# Tuning a nanobody against a Treponema Hpt domain

The target was an Hpt domain-containing protein from Treponema phagedenis, possibly just one domain of it.

Target sequence: MSMDKSTVLNASLALERLGGDTEIYDSLRKTFLEVYANDIEKSLKPVFSLPVSELFSDAEAAHVTHQLKGAALSIGAEKLGNLASEINNLLREQHTSTEQLIEQLTAMLNDLRKYYAQTRAALQA

Starting nanobody: QVQLVESGGGLVQAGGSLRLSCAASGSISDAFQIGWYRQAPGKQRELVAAIFFGDLIVYADSVKGRFTLSRDNAKNTVYLQMNSLKPEDTAVYYCNVQTDRSYWGQGTQVTVSS

Predicted complex (target, then binder):
Amino acid sequence: MSMDKSTVLNASLALERLGGDTEIYDSLRKTFLEVYANDIEKSLKPVFSLPVSELFSDAEAAHVTHQLKGAALSIGAEKLGNLASEINNLLREQHTSTEQLIEQLTAMLNDLRKYYAQTRAALQA
Amino acid sequence: QVQLVESGGGLVQAGGSLRLSCAASGSISDAFQIGWYRQAPGKQRELVAAIFFGDLIVYADSVKGRFTLSRDNAKNTVYLQMNSLKPEDTAVYYCNVQTDRSYWGQGTQVTVSS
């Protein structure tokens, strides 16, 4: 395992990937805060505008969780990025819903809201 | 298991152009960072250009306006168009793809003669 999945924000890791370029990192931080607003339901509308059961057949839901994964990991938001990855994997691997999958995804989405808020707070501190 | 194959390096006169290609042998759909690094003799490896967030492209200051990064998603390939090359651009250029793991190519030599 090459990344710490439990860390809310590991800016040192993200900077290392950028060769220590703080100006690029600051640009990525600012871009993340502009793209991913306080209200997760606005930023990830395809995920939060449909019943959970419909997400398993929704290509846009899979797309935006993939985008969130990339954006989060690029700035060192490891906890958020890894959860987005798990959600994206679940959506890509399953194309029909079951009661068990709906319950699993619902729990993951509750965690996503929490990790999202934690990440934004860490970036603004 | 992703293998990255760089091509397009070589010897070129200052002011000339080269286009580097990086083709992935496996899916890179999970990549959160795709781009190019370079390492000149006696220097540390540095970022040249990368795609973040799926479509945000950043460049090192030393190459802005001269280099253009692009990708062809259908071919799992990333390109670096290098124009107005300078002797200072001489380096081994490495393709990098970051998913849950970091994948690197073997590098391609770019040599710019004055």

The site was mostly helical, with a nonpolar patch (Leu18, Ile24, Leu28), small residues (Gly70, Ala71, Ser74) and basic ones (Arg17, Lys69, Arg92). The nanobody approached it with its CDR loops and some framework residues. Numbering is sequential along each chain, with no antibody scheme.

Every structure and effect on binding here was computed, not measured. All mutations were in the nanobody, and they were carried forward only when a design displaced the running best, initially the starting sequence.

## Design 1

With Ser29Gly, Leu56Thr and Asp100Leu, the predicted interaction was essentially undisturbed, and the start remained the running best. In a different pose, position 29 lost its backbone hydrogen bond to the target's His66, and position 56 stopped packing against Thr31. Leu100 only grazed the target's Arg17. The contacts did not explain the tie.

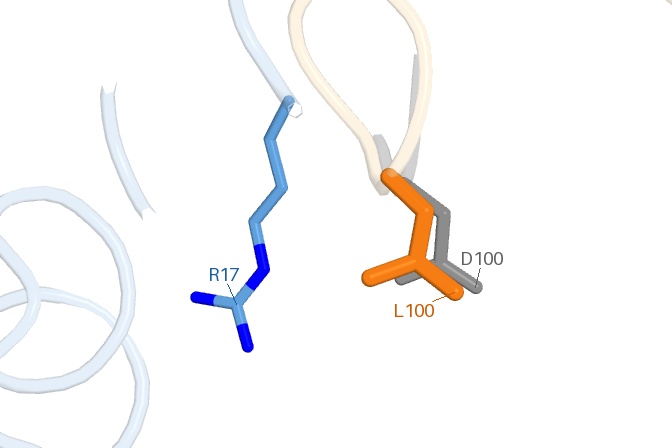
Asp100Leu near the target's Arg17, with the old side chain gray, the new one orange and target residues blue. The close-ups each come from a single predicted structure, whose polar contacts are dashed; a bond that most other predictions lack is treated as absent in the text.

## Design 2

The Asp55Gly/Val58Ile mutant was predicted to bind more avidly, and became the running best. Position 55 made no lasting contact either way. Valine at 58 had rested on the target's Ile24, and the larger isoleucine also reached Leu28. Fuller nonpolar packing plausibly helped, though neither mutation was tested alone.

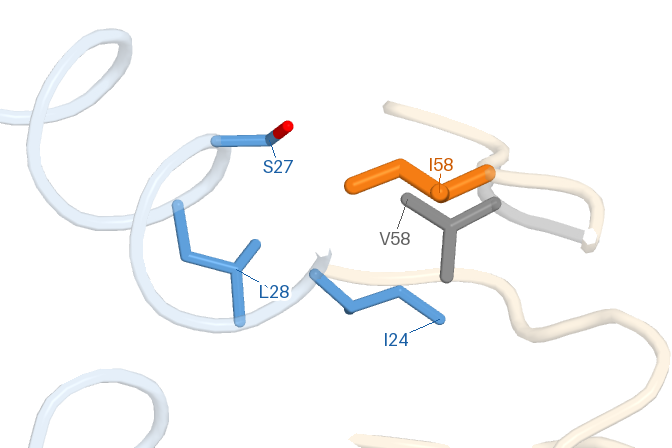
Val58Ile beside the target's Ile24, Ser27 and Leu28.

## Design 3

Adding Phe32Tyr, Phe53Ser and Asn96Ala left the running best the better predicted binder. No reliable pose emerged. The nanobody's Phe32 had covered the target's Arg17, Gly70, Leu73 and Ser74, while Phe53 lay against the target's Thr31, Phe32, Ala71 and Ser74. Polar replacements may have suited these snug spots poorly. Asn96 had made no stable contact.

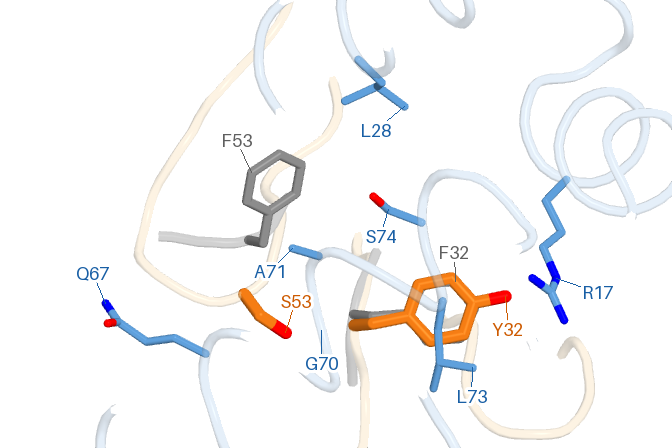
Phe53Ser and Phe32Tyr on the earlier pose, near the target's Arg17, Gly70, Ala71 and Ser74.

## Design 4

Phe32Tyr with Phe52Leu undermined the predicted interaction. The complex could not be modelled with confidence. The nanobody's Phe52 had spanned the target's Leu18, Ile24 and Leu28, and leucine offers less surface, though the added hydroxyl at 32 could equally have been responsible.

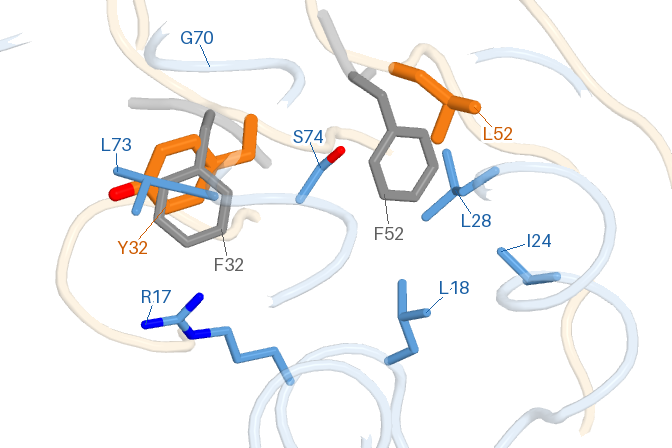
Phe32Tyr and Phe52Leu with the target's Leu18, Ile24, Leu28 and Leu73.

## Design 5

The Ser29Tyr/Phe32Ile/Leu56Phe mutant was expected to bind less avidly than the running best. Tyr29 gained a backbone hydrogen bond to the target's His66 and packed against His66 and Arg92. But Ile32 kept only Leu73, Phe56 merely brushed Thr31, and Phe53 lost Ser74. The lost packing apparently outweighed the gain.

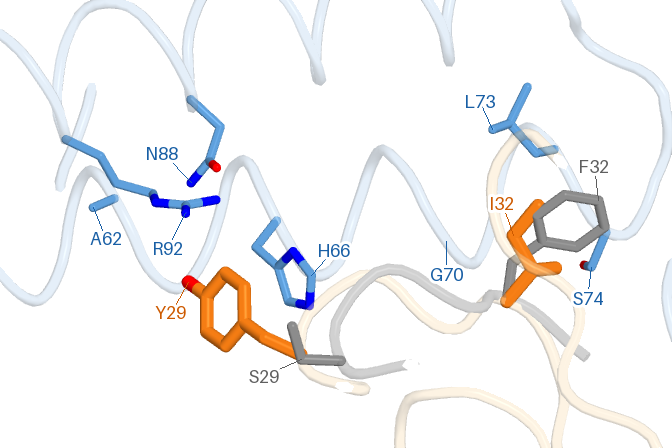
Phe32Ile and Ser29Tyr with the target's His66, Leu73 and Arg92.

## Design 6

With Ser29Gln, Phe32Val and Phe53Leu, the running best stayed ahead in predicted binding. The pose was uncertain. Ser29 had hardly touched the target, so shrinking two well-packed rings seemed the likelier cause.

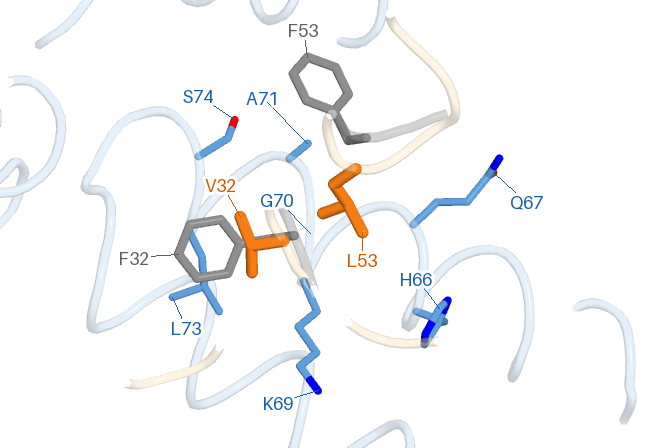
Phe53Leu and Phe32Val on the earlier pose, near the target's Gly70, Ala71, Leu73 and Ser74.

## Design 7

Phe32Met and Ile58Leu together weakened the predicted interaction. No dependable pose was found. Both swaps stayed hydrophobic, but flexible methionine may be a poor substitute for a flat ring over the target's Gly70. The effect of changing 58, beside the target's Ile24 and Leu28, could not be separated.

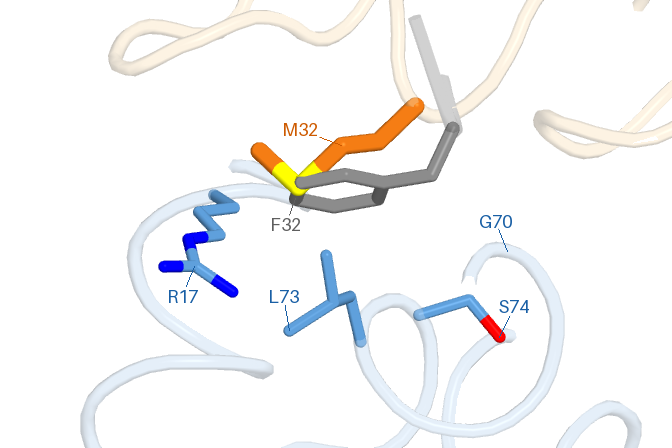
Phe32Met with the target's Arg17, Gly70, Leu73 and Ser74.

## Design 8

The Asp30Glu/Phe53Ala/Ile58Leu mutant was predicted to bind less avidly than the running best. Its placement was unresolved. Glutamate kept the charge that had paired Asp30 with the target's Lys69, whereas alanine removed the entire ring at 53, probably the harsher change.

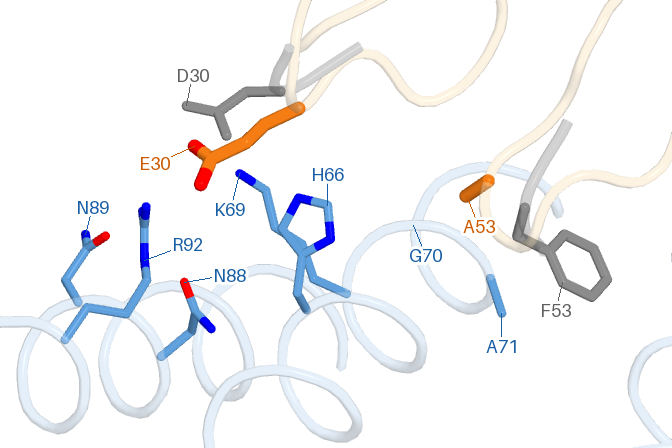
Phe53Ala and Asp30Glu on the earlier pose, near the target's Lys69, Ala71 and Arg92.

## Design 9

Once Gln33Met, Leu56Arg and Asp100Ser went in, the running best was outperformed in predicted binding, and this design replaced it. Arg56 traded packing on the target's Thr31 for a hydrogen bond to it and a salt bridge with Glu34. Position 33 exchanged a hydrogen bond to Arg17's backbone for packing against Ile24, while Ser100 skimmed Arg17 and Leu73.

The pose shifted, bringing the nanobody's Phe32 and Phe53 onto the target's Leu28 but breaking Tyr37's hydrogen bond to Arg17. No single mutation could take the credit.

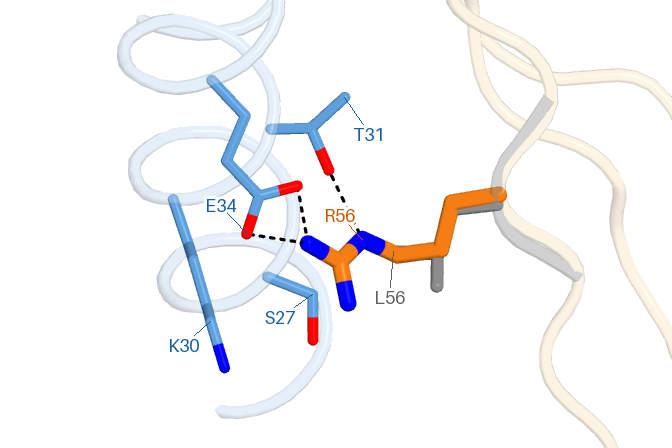
Leu56Arg with the target's Ser27, Lys30, Thr31 and Glu34.

## Design 10

Asp30Leu, Phe53Met and Gln98Asp severely undermined the predicted interaction. No trustworthy pose remained. Leucine could not replace Asp30's salt bridge with the target's Lys69, and methionine removed a broadly packed ring, so both were suspects. Gln98 had only grazed the target's Arg17.

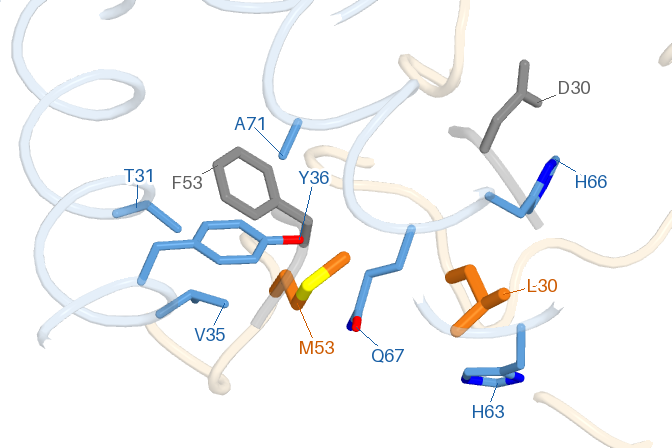
Phe53Met and Asp30Leu with the target's Thr31, Val35, His66 and Ala71.

## Design 11

The Asp30His/Phe53Leu mutant was expected to bind far less avidly than the running best. His30 hydrogen-bonded to the target's His66 but lost the Lys69 salt bridge. Leu53 packed only against Gln67. In the shifted pose, the nanobody's Phe32 left the target's Gly70 and took over part of Phe53's former surface, apparently without making up the loss.

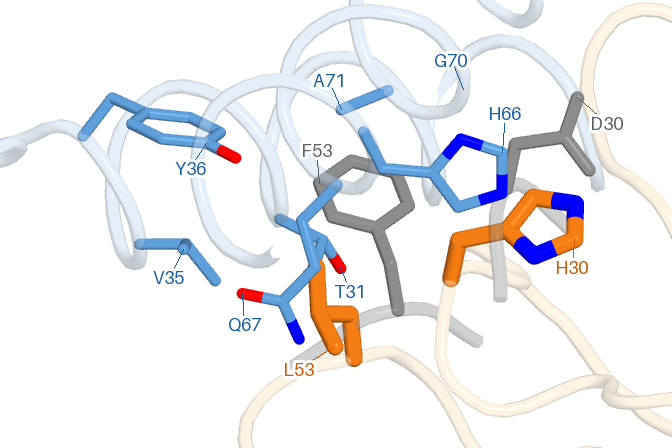
Phe53Leu and Asp30His with the target's Thr31, His66, Gln67 and Ala71.

## Design 12

After Phe53Val and Arg56Glu, the running best remained much the better predicted binder. The variant had no convincing pose. Valine offered little of the ring's reach, and glutamate put a negative charge where arginine had paired with the target's Glu34, possibly causing repulsion.

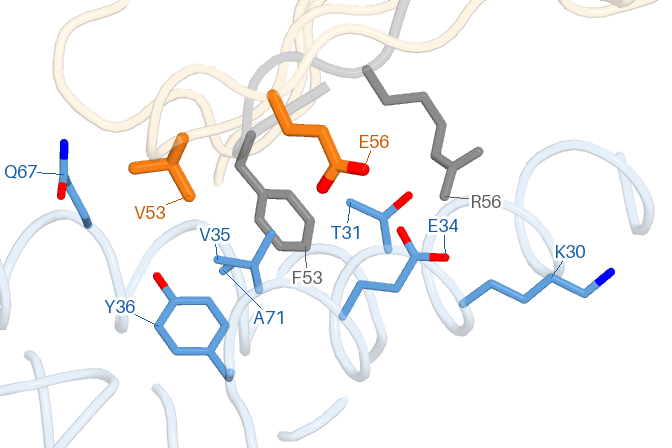
Phe53Val and Arg56Glu with the target's Thr31, Glu34, Val35 and Ala71.

## Design 13

Ile34Val, Arg56Leu and Ser100Asp greatly weakened the predicted interaction. Leu56 packed against the target's Thr31 but gave up arginine's polar bonds, and neither Val34 nor Asp100 held a contact. The pose moved, costing Asp30 its Lys69 salt bridge, so the damage may have extended beyond the mutated positions.

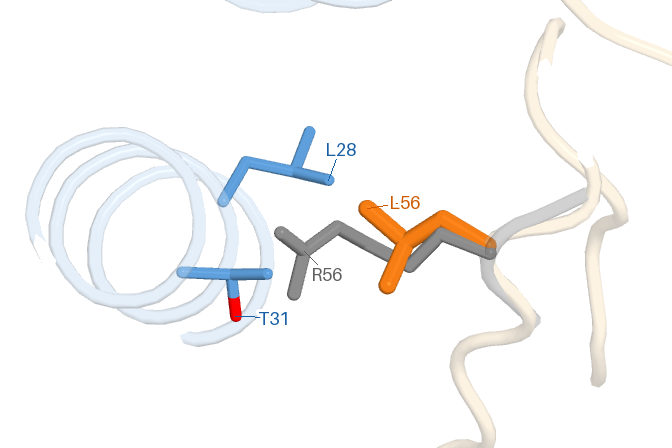
Arg56Leu with the target's Leu28 and Thr31.

## Design 14

The Ile57Thr/Gln98Val/Ser102Gly mutant was predicted to bind far less avidly than the running best. Its pose was unreliable. Of the three original residues, only Gln98 had touched the target, lightly at Arg17, so the contacts did not account for the drop.

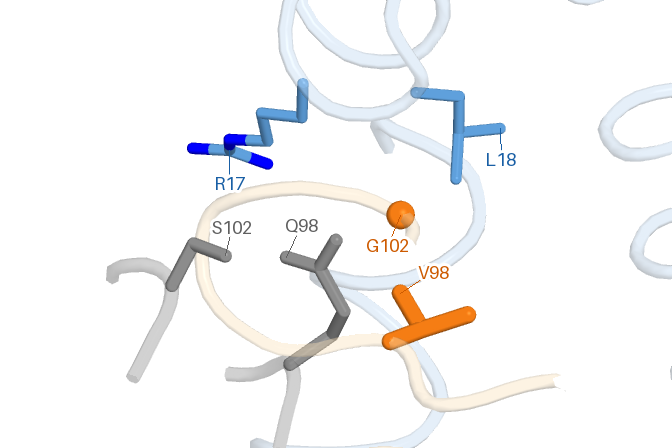
Gln98Val and Ser102Gly with the target's Arg17 and Leu18.

## Design 15

With Arg56Ile, Ile58Ala and Gln98Ser, the running best kept a wide lead in predicted binding. None of the new side chains held a contact. As the pose shifted, the nanobody's Phe32 and Phe53 also left the target's Leu28. The shorter replacements probably fell short of the surface.

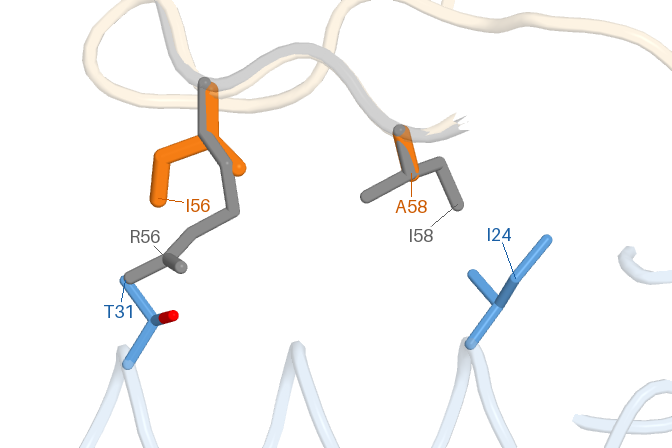
Arg56Ile and Ile58Ala with the target's Ile24 and Thr31.

## Design 16

Gly54Leu, Arg56Leu and Ile58Leu strongly reinforced the predicted interaction, giving a new running best. Where glycine had barely met the target's Val35, Leu54 packed against Val35 and Gln67. Leu56 rested on Thr31, and position 58 went from grazing Ile24 to covering Ile24, Ser27 and Leu28. The shifted pose also returned the nanobody's Phe32 to the target's Arg17 and Leu73.

A broad hydrophobic face on CDR2 apparently outweighed the lost Glu34 salt bridge. Arg56Leu and Ile58Leu had both appeared in losing designs, so their value may depend on accompanying mutations.

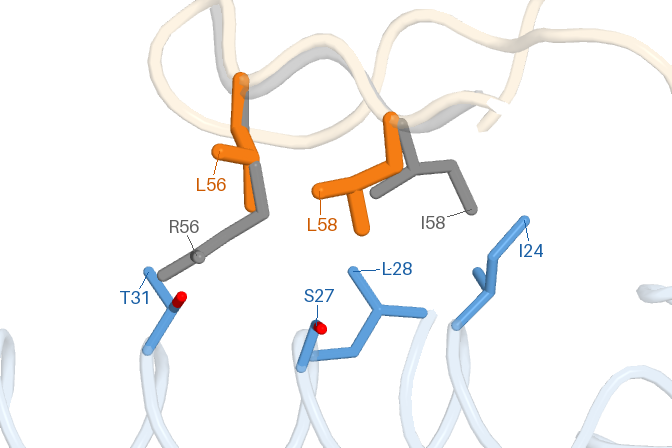
Arg56Leu and Ile58Leu with the target's Ile24, Ser27, Leu28 and Thr31.

## Design 17

The Phe32Leu/Phe52Tyr/Tyr59Asn mutant was expected to bind far less avidly than the running best. No clear pose emerged. Losing the ring at 32 and bringing a hydroxyl toward the target's Leu18, Ile24 and Leu28 were both plausible causes. Tyr59 had only skimmed the target's Ile24.

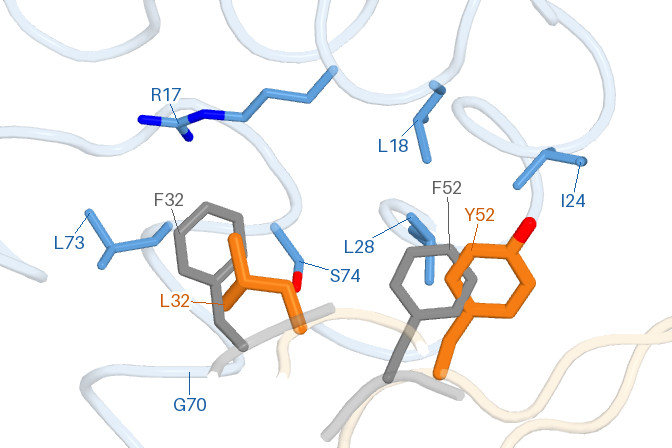
Phe32Leu and Phe52Tyr with the target's Leu18, Ile24, Leu28 and Leu73.

## Design 18

Leu54Asp and Tyr59Asp left the running best far ahead in predicted binding. The complex could not be placed reliably. Both mutations put negative charge beside nonpolar target residues, Val35 and Ile24 respectively, where shedding water would likely be costly.

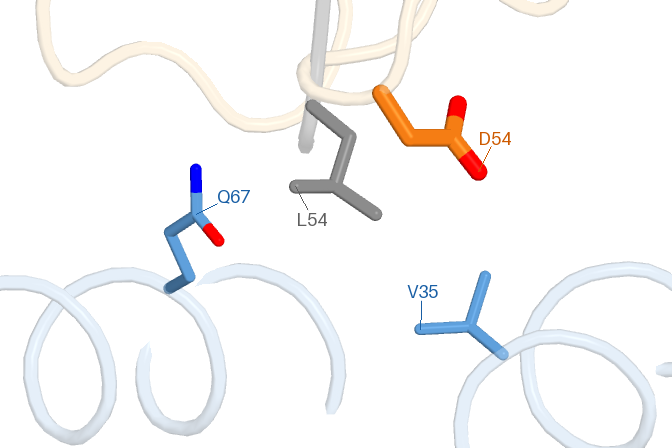
Leu54Asp with the target's Val35 and Gln67.

## Design 19

Phe32Tyr, Phe53Met and Leu54Thr sharply undermined the predicted interaction. The pose was again uncertain. Three packing residues changed together, including the one against the target's Val35 and Gln67, so the blame could not be divided.

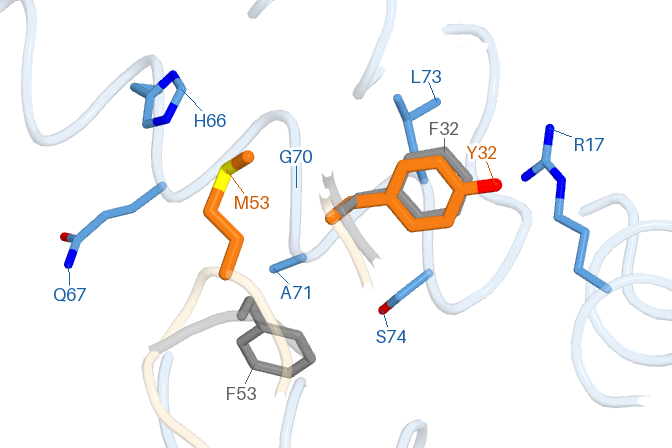
Phe53Met and Phe32Tyr with the target's Arg17, Gly70, Ala71 and Ser74.

## What the target wants

Design 16 was the best overall, with a confidently modelled interface and far better predicted binding than the start. It carried Gln33Met, Gly54Leu, Asp55Gly, Val58Leu and Asp100Ser, with position 56 back to leucine.

Final nanobody: QVQLVESGGGLVQAGGSLRLSCAASGSISDAFMIGWYRQAPGKQRELVAAIFFLGLILYADSVKGRFTLSRDNAKNTVYLQMNSLKPEDTAVYYCNVQTSRSYWGQGTQVTVSS

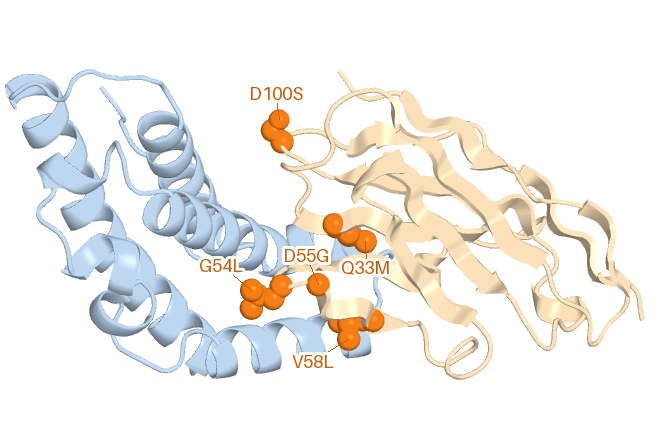
The final complex, with the target pale blue, the nanobody pale orange and side chains that differ from the start as orange spheres.

The predictions favored a hydrophobic face built around three nanobody phenylalanines: Phe32 over the target's Gly70 and Leu73, Phe52 on Leu18, Ile24 and Leu28, and Phe53 against Thr31, Ala71 and Ser74. Every design replacing one fared worse, although always alongside other mutations.

Around these rings, the favored design placed leucines at 54, 56 and 58, covering the target's Val35, Thr31 and Ile24 respectively, with Met33 and Leu47 against the target's Leu18. Arginine at 56 was workable in one setting. Polar contacts completed the interface: the nanobody's Asp30 paired with the target's Lys69 and Arg92, Ser29's backbone bonded to His66, and Tyr37 and Gln98 bonded to Arg17's backbone.

The predictions argued against shrinking the three rings, adding hydroxyls to them, replacing Asp30 or Gln98, or putting acidic side chains on CDR2's contact face.